Biochemist: The target is a FaeA/PapI family transcriptional regulator from Escherichia coli, and the site spans a helical face and neighboring loops.

The target sequence is: MIEREIINWMILQRENNGIVLLSTRDIANATNITIYQARGHLENLLRAGVIDRTPAARGTPVLWFLI

The starting nanobody, numbered sequentially along its chain, is: EVQLVESGGGLVQPGGSLTLSCAASGSSFNFYMMAWYRQAPGKKRELVAGIYKDGETIYMDSVKGRFTISRDNAKNSVYLQMNSLRAEDTAVYYCAASSRGSDDYYNVRTYWGQGTLVTVSS

Modelled complex:
């Protein structure tokens, strides 16, 4: 169920605040899990085609978005 | 179901420009999130730019300020204007259209074009 909570929170950020791109830290904080747990869940959602990410760049964290 | 046809790829010199187009067939184009992805040889496919149905856009960092994604819902088309092209932009570019099932946030369906090759070389 945590992955459903992540998706619901990402939807609310876009709909309520106009925020599309979210860090792993933002997601971990919003769902009260560790950054390691959040990363694992986000990779599962990525494989499922539900979210995607910006490519990593030097000094720039990966940012996640809902498809 | 939607079919996507990309066009506009080709050979261009560094610093040059190209416009990619993606024409969608079928109804309901207005409900899709549209995106351009690219895949260079030996690399994983990566997002280049996306545009939501409401017009909000996202870009990968390396293309910000050089590439512009746009959509024309009346023509069922999405475009990628690529300026200041570099050798690292060489890739097959894919158009993608994504929709969610009604009330099922996990049920995302993504349709892909066959790709159009962009080569940036002297």
């Amino acid at each position: 169920m945590i992955e459903r909570e992540i998706i619901n929170w990402m939807i609310l950020q876009r709909e309520n605040n106009g925020i599309v791109l979210l860090s792993t830290r933002d997601i971990a904080n919003a769902t009260n899990i560790t950054i390691y747990q959040a990363r694992g869940h986000l990779e599962n959602l990525l494989r499922a085609g539900v979210i995607d990410r910006t490519p990593a760049a030097r000094g720039t964290p990966v940012l996640w978005f809902l498809i | 179901e939607v079919q996507l046809v990309e066009s506009g790829g080709g050979l261009v010199q560094p610093g040059g420009s190209l416009t990619l187009s993606c024409a969608a067939s079928g109804s309901s184009f207005n409900f899709y999130m549209m995106a351009w992805y690219r895949q260079a040889p030996g690399k994983k496919r990566e997002l280049v730019a996306g545009i939501y149905k409401d017009g909000e856009t996202i870009y990968m960092d390396s293309v910000k300020g050089r590439f512009t994604i746009s959509r024309d819902n009346a023509k069922n088309s999405v475009y990628l204007q690529m300026n200041s092209l570099r050798a690292e932009d060489t890739a097959v570019y894919y158009c993608a259209a994504s929709s969610r099932g009604s009330d099922d946030y996990y049920n995302v369906r993504t349709y892909w074009g066959q790709g159009t090759l962009v080569t940036v070389s002297s």

How do they meet?

Structural biologist: All structures and outcomes here are computed predictions, not laboratory measurements. The nanobody's CDR3 lies against the target's helical Arg4, Ile7 and Ile11. CDR2 covers target Arg14, Val20 and Leu21, CDR1 meets Phe65 and Ile67, and the framework reaches Asp52, Pro55 and Thr60.

Biochemist: What happens with leucine in place of the binder's Tyr52 and tryptophan in place of its Tyr106?

Structural biologist: The modelled interface deteriorates sharply, leaving no reliable pose. Tyr52, in CDR2, rests on target Arg14 and Val20 and hydrogen-bonds to the Leu66 backbone. Tyr106, in CDR3, lies against target Arg4 and Ile7 and bonds to the Arg4 backbone. Either replacement could be responsible.

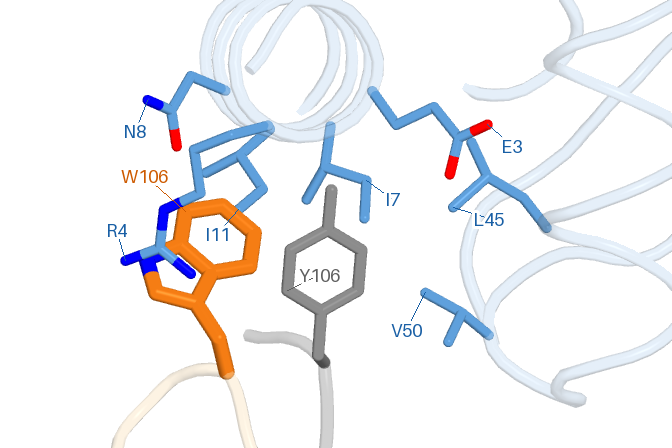
Tryptophan (orange) in place of Tyr106 (gray), overlaid on the earlier pose, with target residues (blue) including Arg4, Ile7 and Leu45. Throughout, dashed lines are the polar contacts of just the one model drawn; the text follows the consensus of the predictions, so the two can differ.

Biochemist: And serine in place of Asp103, with phenylalanine in place of Tyr106?

Structural biologist: The modelled interface improves, and this mutant becomes the working design. Position 103 makes no lasting contact either way. Phe106 gives up the hydrogen bond but adds target Glu3, Leu45 and Val50 to its packing. A ring without a hydroxyl probably suits this largely hydrophobic pocket, though Ser103 may contribute.

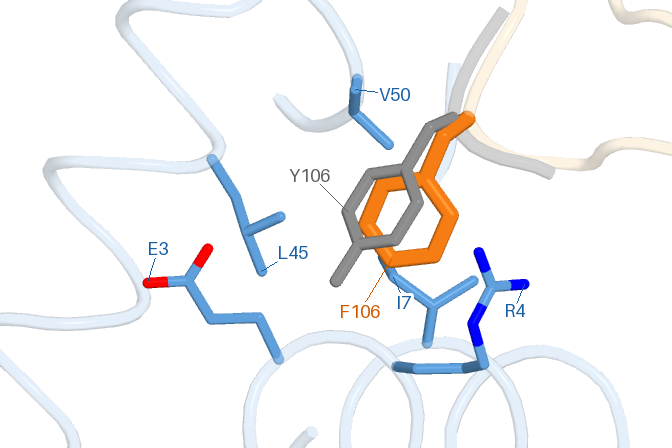
Phenylalanine in place of Tyr106, with target Glu3, Arg4, Ile7, Leu45 and Val50.

Biochemist: What about leucine in place of Ile58 and alanine in place of Phe106?

Structural biologist: That pair is computed to be strongly unfavorable, with no credible pose. Ile58, in CDR2, fits against target Val20, Leu21 and Phe65. Leucine's different branching might disturb that fit, while alanine would leave Phe106's pocket mostly empty.

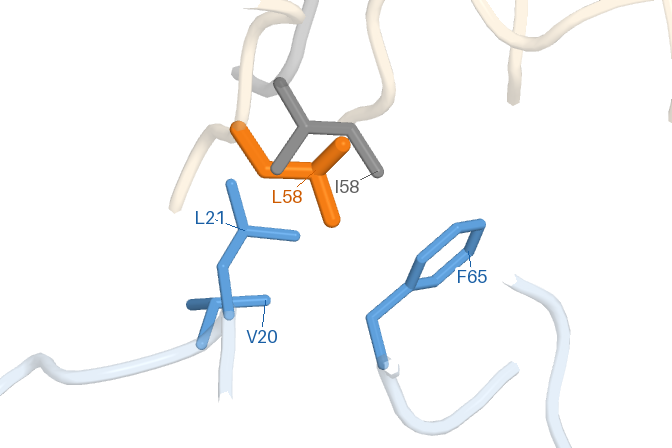
Leucine in place of Ile58, with target Val20, Leu21 and Phe65.

Biochemist: Lysine in place of Met33, together with glutamine in place of Phe106?

Structural biologist: The modelled interface deteriorates so badly that the binder's placement is uncertain. Met33, in CDR1, sits on target Phe65 and Ile67. Both mutations bring polar groups to hydrophobic surfaces, where shedding water is presumably costly.

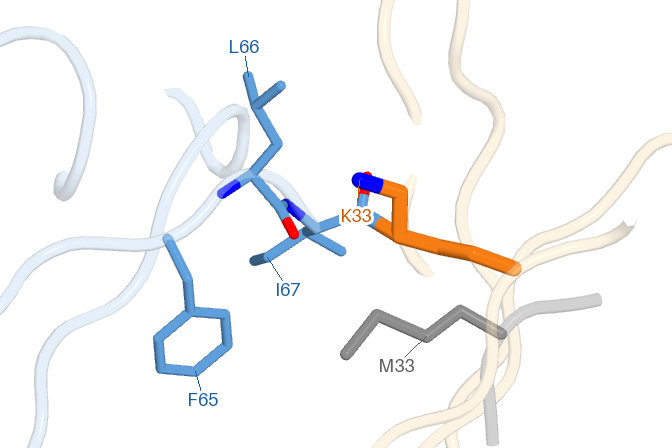
Lysine in place of Met33, with target Phe65, Leu66 and Ile67.

Biochemist: How does tyrosine in place of Met33 fare with proline in place of Tyr105?

Structural biologist: Together they improve the modelled interface, and both are carried forward. Tyr33 still covers target Phe65 and Ile67. Pro105 meets target Ile7 and Ile11, where Tyr105 in the preceding design reaches only Ile11. Binder Arg100 gains packing against target Leu66, while binder Glu46 leaves target Pro55. Proline may stiffen CDR3 and tyrosine may cover its patch better, but their shares are unclear.

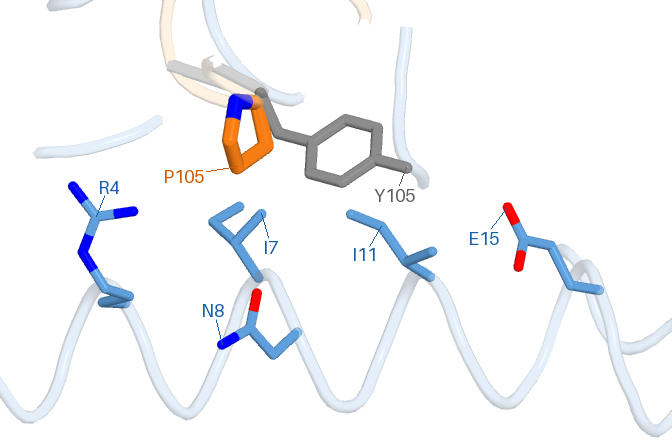
Proline in place of Tyr105, with target Arg4, Ile7, Asn8, Ile11 and Glu15.

Biochemist: What follows from leucine in place of Tyr52 and asparagine in place of Arg100?

Structural biologist: A large deterioration of the modelled interface, with no dependable pose. Arg100, in CDR3, hydrogen-bonds to the target backbone at Val50 and Ile67. Asparagine is probably too short to do the same, and leucine cannot supply Tyr52's hydrogen bond.

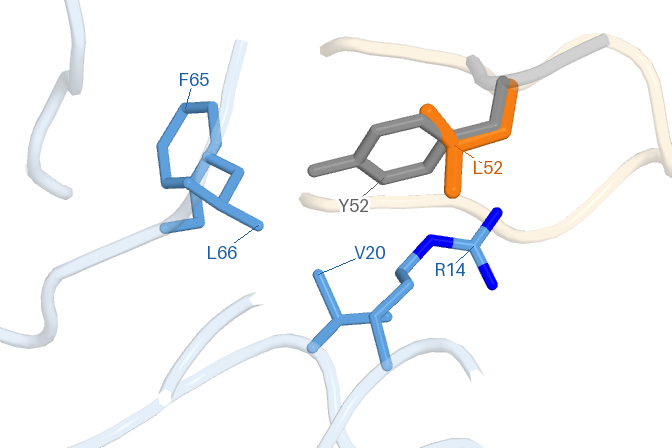
Leucine in place of Tyr52, overlaid on the earlier pose, with target Arg14, Val20, Phe65 and Leu66.

Biochemist: Within CDR2, what about tyrosine in place of Asp54 and serine in place of Tyr59?

Structural biologist: This mutant is computed to be unfavorable. Asp54 forms a salt bridge with target Arg14, and Tyr59 only grazes target Thr54. Neither replacement holds a contact, and the lost charge pair seems the likelier cost.

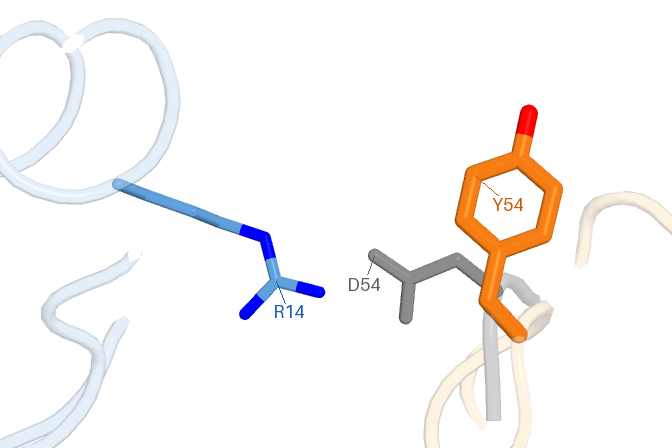
Tyrosine in place of Asp54, with target Arg14.

Biochemist: And phenylalanine in place of Tyr33, with tyrosine in place of Pro105?

Structural biologist: The modelled interface deteriorates. Both positions keep their target partners, so their contacts don't explain it. Changes elsewhere are mixed: binder Val108 gains target Gly49, for example, while binder Phe106 loses target Glu3.

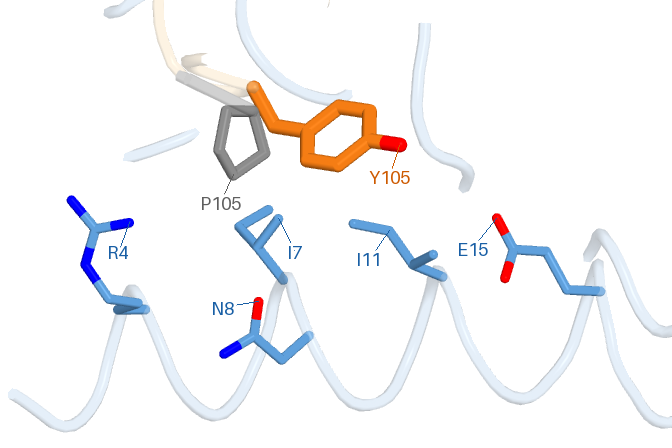
Tyrosine in place of Pro105, with target Arg4, Ile7, Asn8, Ile11 and Glu15.

Biochemist: Lysine in place of Asp54 and isoleucine in place of Arg100?

Structural biologist: The combination is computed to be highly unfavorable, and no trustworthy pose emerges. Lysine would put a positive charge beside target Arg14, and isoleucine's side chain cannot hydrogen-bond to the target backbone. Both plausibly hurt.

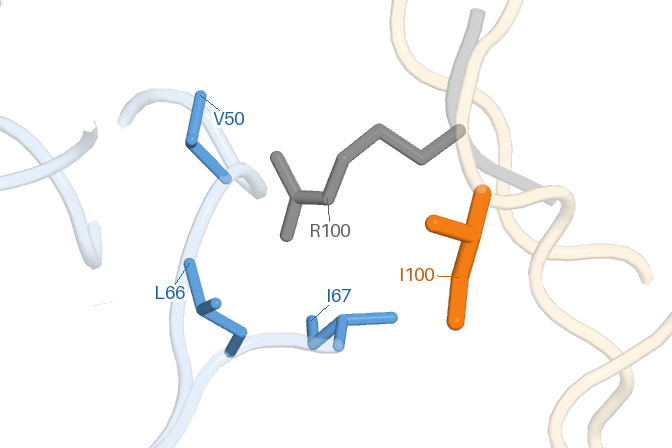
Isoleucine in place of Arg100, overlaid on the earlier pose, with target Val50, Leu66 and Ile67.

Biochemist: What if threonine in place of Ser28 accompanies tyrosine in place of Pro105?

Structural biologist: The modelled interface holds about level, so the working design stays. Position 28, in CDR1, has no steady partner, and Tyr105 keeps target Ile7 and Ile11. Binder Arg100 loses its backbone bonds, perhaps offset by new packing of binder Tyr32 and Glu46 against target Ile67 and Pro55, respectively.

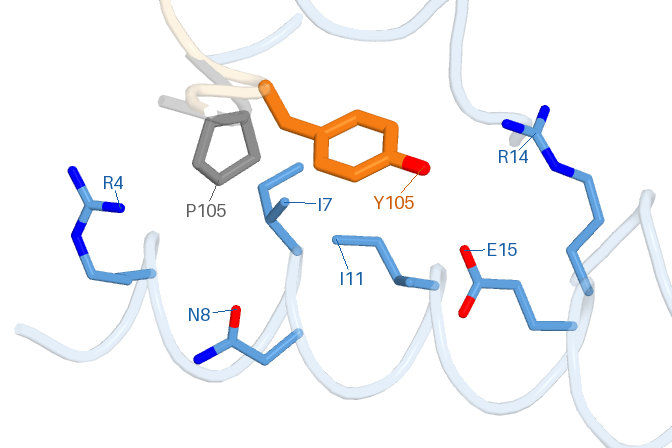
Tyrosine in place of Pro105, with target residues including Ile7, Ile11 and Arg14.

Biochemist: How about leucine in place of Pro105 and tyrosine in place of Phe106?

Structural biologist: Here the modelled interface deteriorates. Leu105 retains target Ile11 but loses Ile7, and Tyr106 loses target Glu3, Leu45 and Val50. That fits a pocket that disfavors the hydroxyl, although the leucine may share the blame.

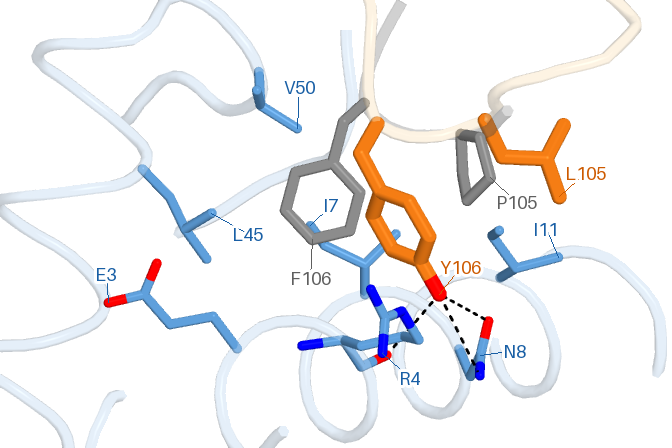
Tyrosine in place of Phe106 and leucine in place of Pro105, with target residues including Ile7, Ile11, Leu45 and Val50.

Biochemist: What does leucine in place of Ser99 do alone?

Structural biologist: It is computed to be roughly neutral and isn't kept. Neither side chain at this CDR3 position engages the target steadily. Binder Arg100 and Pro105 slip off target Leu66 and Ile11, respectively, at little apparent cost.

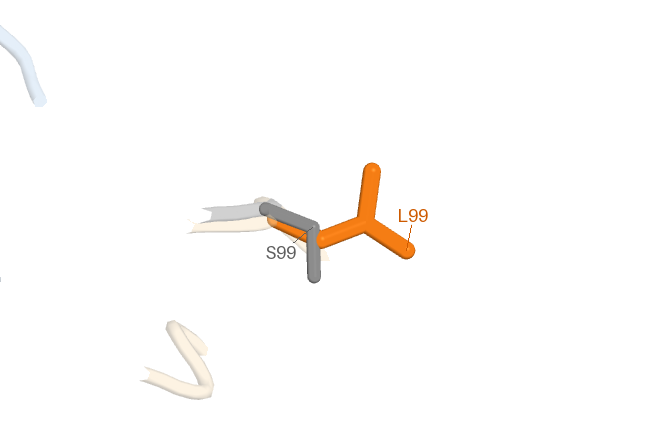
Leucine in place of Ser99, with no target residue near enough to draw.

Biochemist: And isoleucine in place of Tyr52, with asparagine in place of Phe106?

Structural biologist: The modelled interface deteriorates severely, with no convincing pose. Isoleucine cannot bond to the target's Leu66 backbone as tyrosine does, and asparagine is small and polar for the pocket at target Leu45 and Val50. Either loss might suffice.

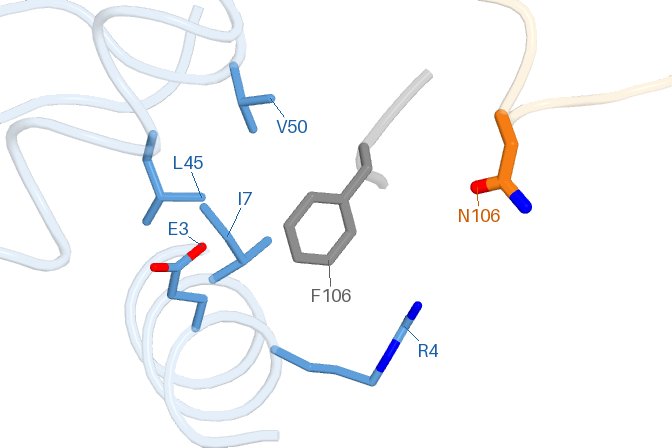
Asparagine in place of Phe106, overlaid on the earlier pose, with target Glu3, Arg4, Ile7, Leu45 and Val50.

Biochemist: What about combining leucine in place of Ser99 with tyrosine in place of Pro105?

Structural biologist: The computed outcome is essentially unchanged, and neither is adopted. Leu99 finds no stable partner, and Tyr105 meets target Ile7 and Ile11 as proline does. Since Tyr105 is again tolerated, its earlier setback alongside Phe33 may reflect the loss of Tyr33's hydroxyl.

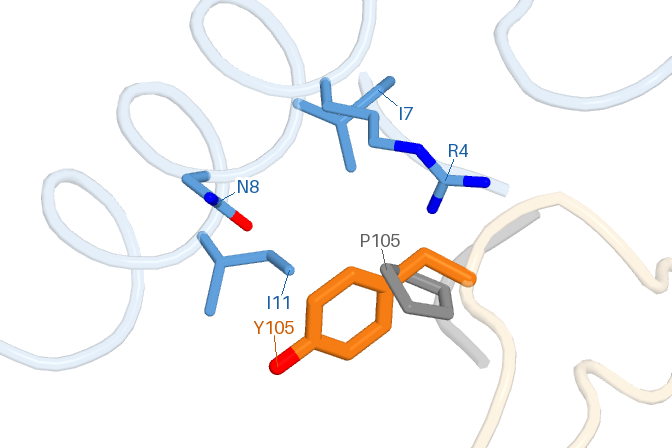
Tyrosine in place of Pro105, with target Arg4, Ile7, Asn8 and Ile11.

Biochemist: Isoleucine in place of Tyr33, plus arginine in place of Phe106?

Structural biologist: These are computed to be very unfavorable, leaving the pose unresolved. Isoleucine offers target Phe65 and Ile67 no ring, and arginine would push a charge into a hydrophobic pocket beside target Arg4. Their effects can't be separated.

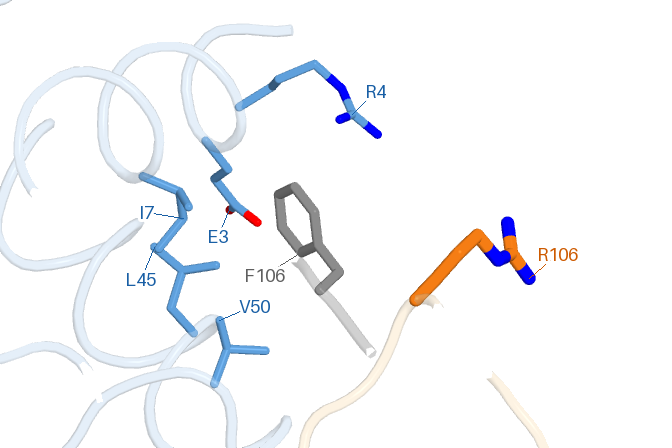
Arginine in place of Phe106, overlaid on the earlier pose, with target Glu3, Arg4, Ile7, Leu45 and Val50.

Biochemist: And threonine in place of Ser28, with leucine in place of Phe106?

Structural biologist: The modelled interface fares about the same, and the working design stands. Thr28 makes no lasting contact, while Leu106 keeps only target Arg4 and Ile7. Tyr106 has those same partners, so contacts alone don't explain the tolerance. Leucine's wholly nonpolar side chain may be what counts.

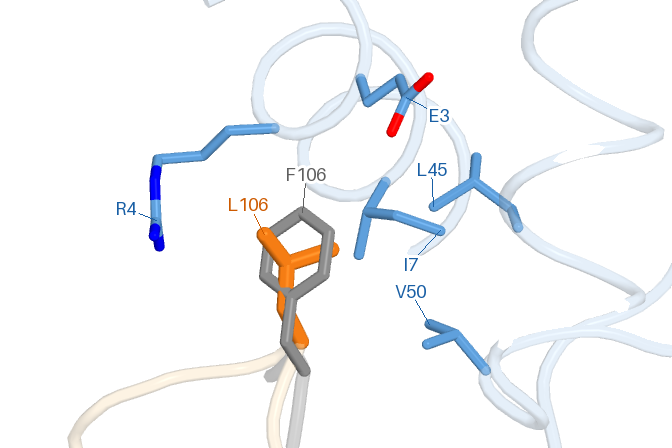
Leucine in place of Phe106, with target Glu3, Arg4, Ile7, Leu45 and Val50.

Biochemist: What does tyrosine in place of Arg100 do by itself?

Structural biologist: It makes the modelled interface deteriorate greatly. Tyr100 merely brushes target Ile67, losing arginine's backbone bonds and its packing against target Leu66. The pose shifts, and binder Phe106 loses target Val50. Arginine's reach and hydrogen-bond donors probably help seat the whole loop.

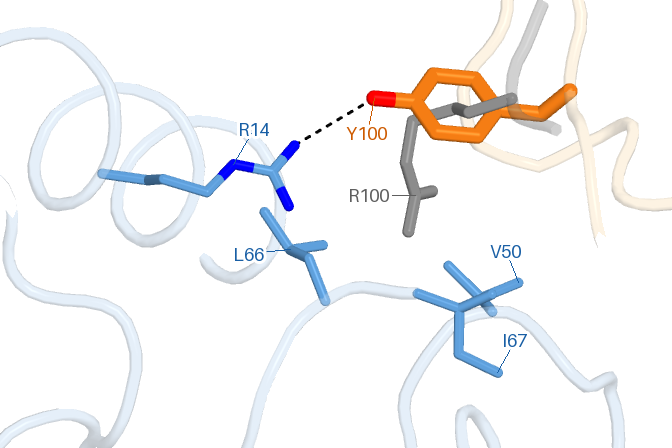
Tyrosine in place of Arg100, with target Arg14, Val50, Leu66 and Ile67.

Biochemist: And arginine in place of Ser98?

Structural biologist: That mutation is computed to be favorable and joins the working design. Ser98, in CDR3, scarcely reaches target Ile67. Arg98 lies against it, forms a salt bridge with target Asp52 and hydrogen-bonds to the Gly49 backbone. Binder Val108 also gains target Gly49, although binder Arg100 loses its bond to target Val50. The long, charged side chain apparently spans a gap that serine cannot.

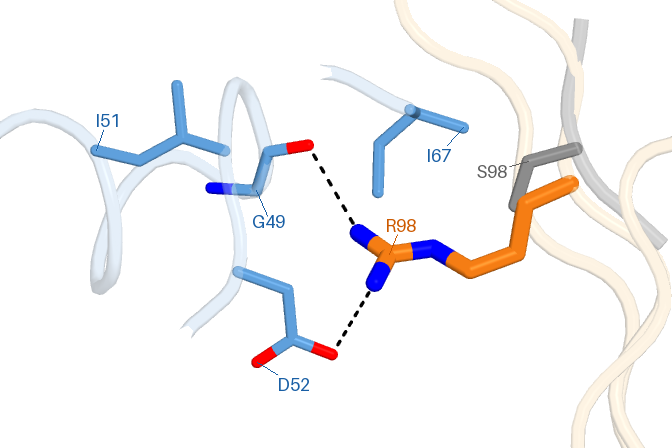
Arginine in place of Ser98, with target Gly49, Ile51, Asp52 and Ile67.

Biochemist: Which design comes out best overall?

Structural biologist: The one carrying Tyr33, Arg98, Ser103, Pro105 and Phe106. Its modelled interface improves greatly on the start, though it is predicted with only moderate confidence.

Its sequence is: EVQLVESGGGLVQPGGSLTLSCAASGSSFNFYYMAWYRQAPGKKRELVAGIYKDGETIYMDSVKGRFTISRDNAKNSVYLQMNSLRAEDTAVYYCAARSRGSSDPFNVRTYWGQGTLVTVSS

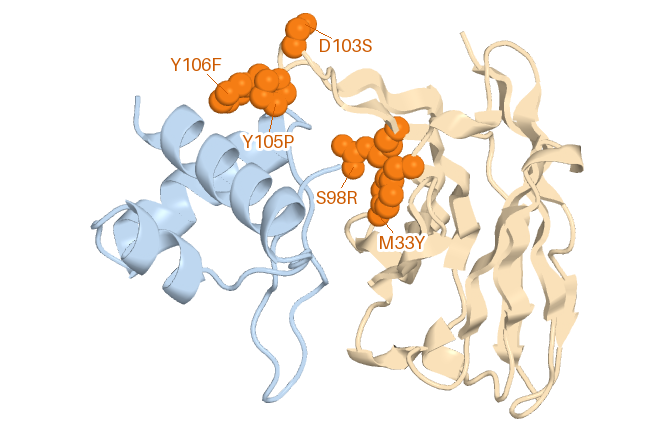
The whole final complex, with the target pale blue, the binder pale orange and side chains that differ from the start as orange spheres.

Biochemist: So what does this target want from a binder?

Structural biologist: The predictions favor hydrophobic packing supported by long polar side chains. Binder position 106 suits a sizeable nonpolar residue against target Arg4 and Ile7: phenylalanine also reaches Leu45 and Val50, and leucine is tolerated. Proline or tyrosine serves at binder 105, over target Ile7 and Ile11, and tyrosine is favored at 33, over target Phe65 and Ile67.

The clearest evidence, from single mutations, favors arginine at binder 98 for target Asp52 and at 100 for the Ile67 backbone. Binder Tyr52 and Ile58 look worth keeping over target Val20, though they change only in paired mutations. So does an acidic partner for target Arg14, which is binder Asp54 initially and Glu56 in the best design. The binder's framework Tyr37, Leu47 and Asp61 add contacts but remain untested.

The predictions disfavor mutants with tiny, polar or charged residues at 106, aliphatic residues at 52, or replacements for Arg100, and they show no gain from extra bulk at 28 or 99.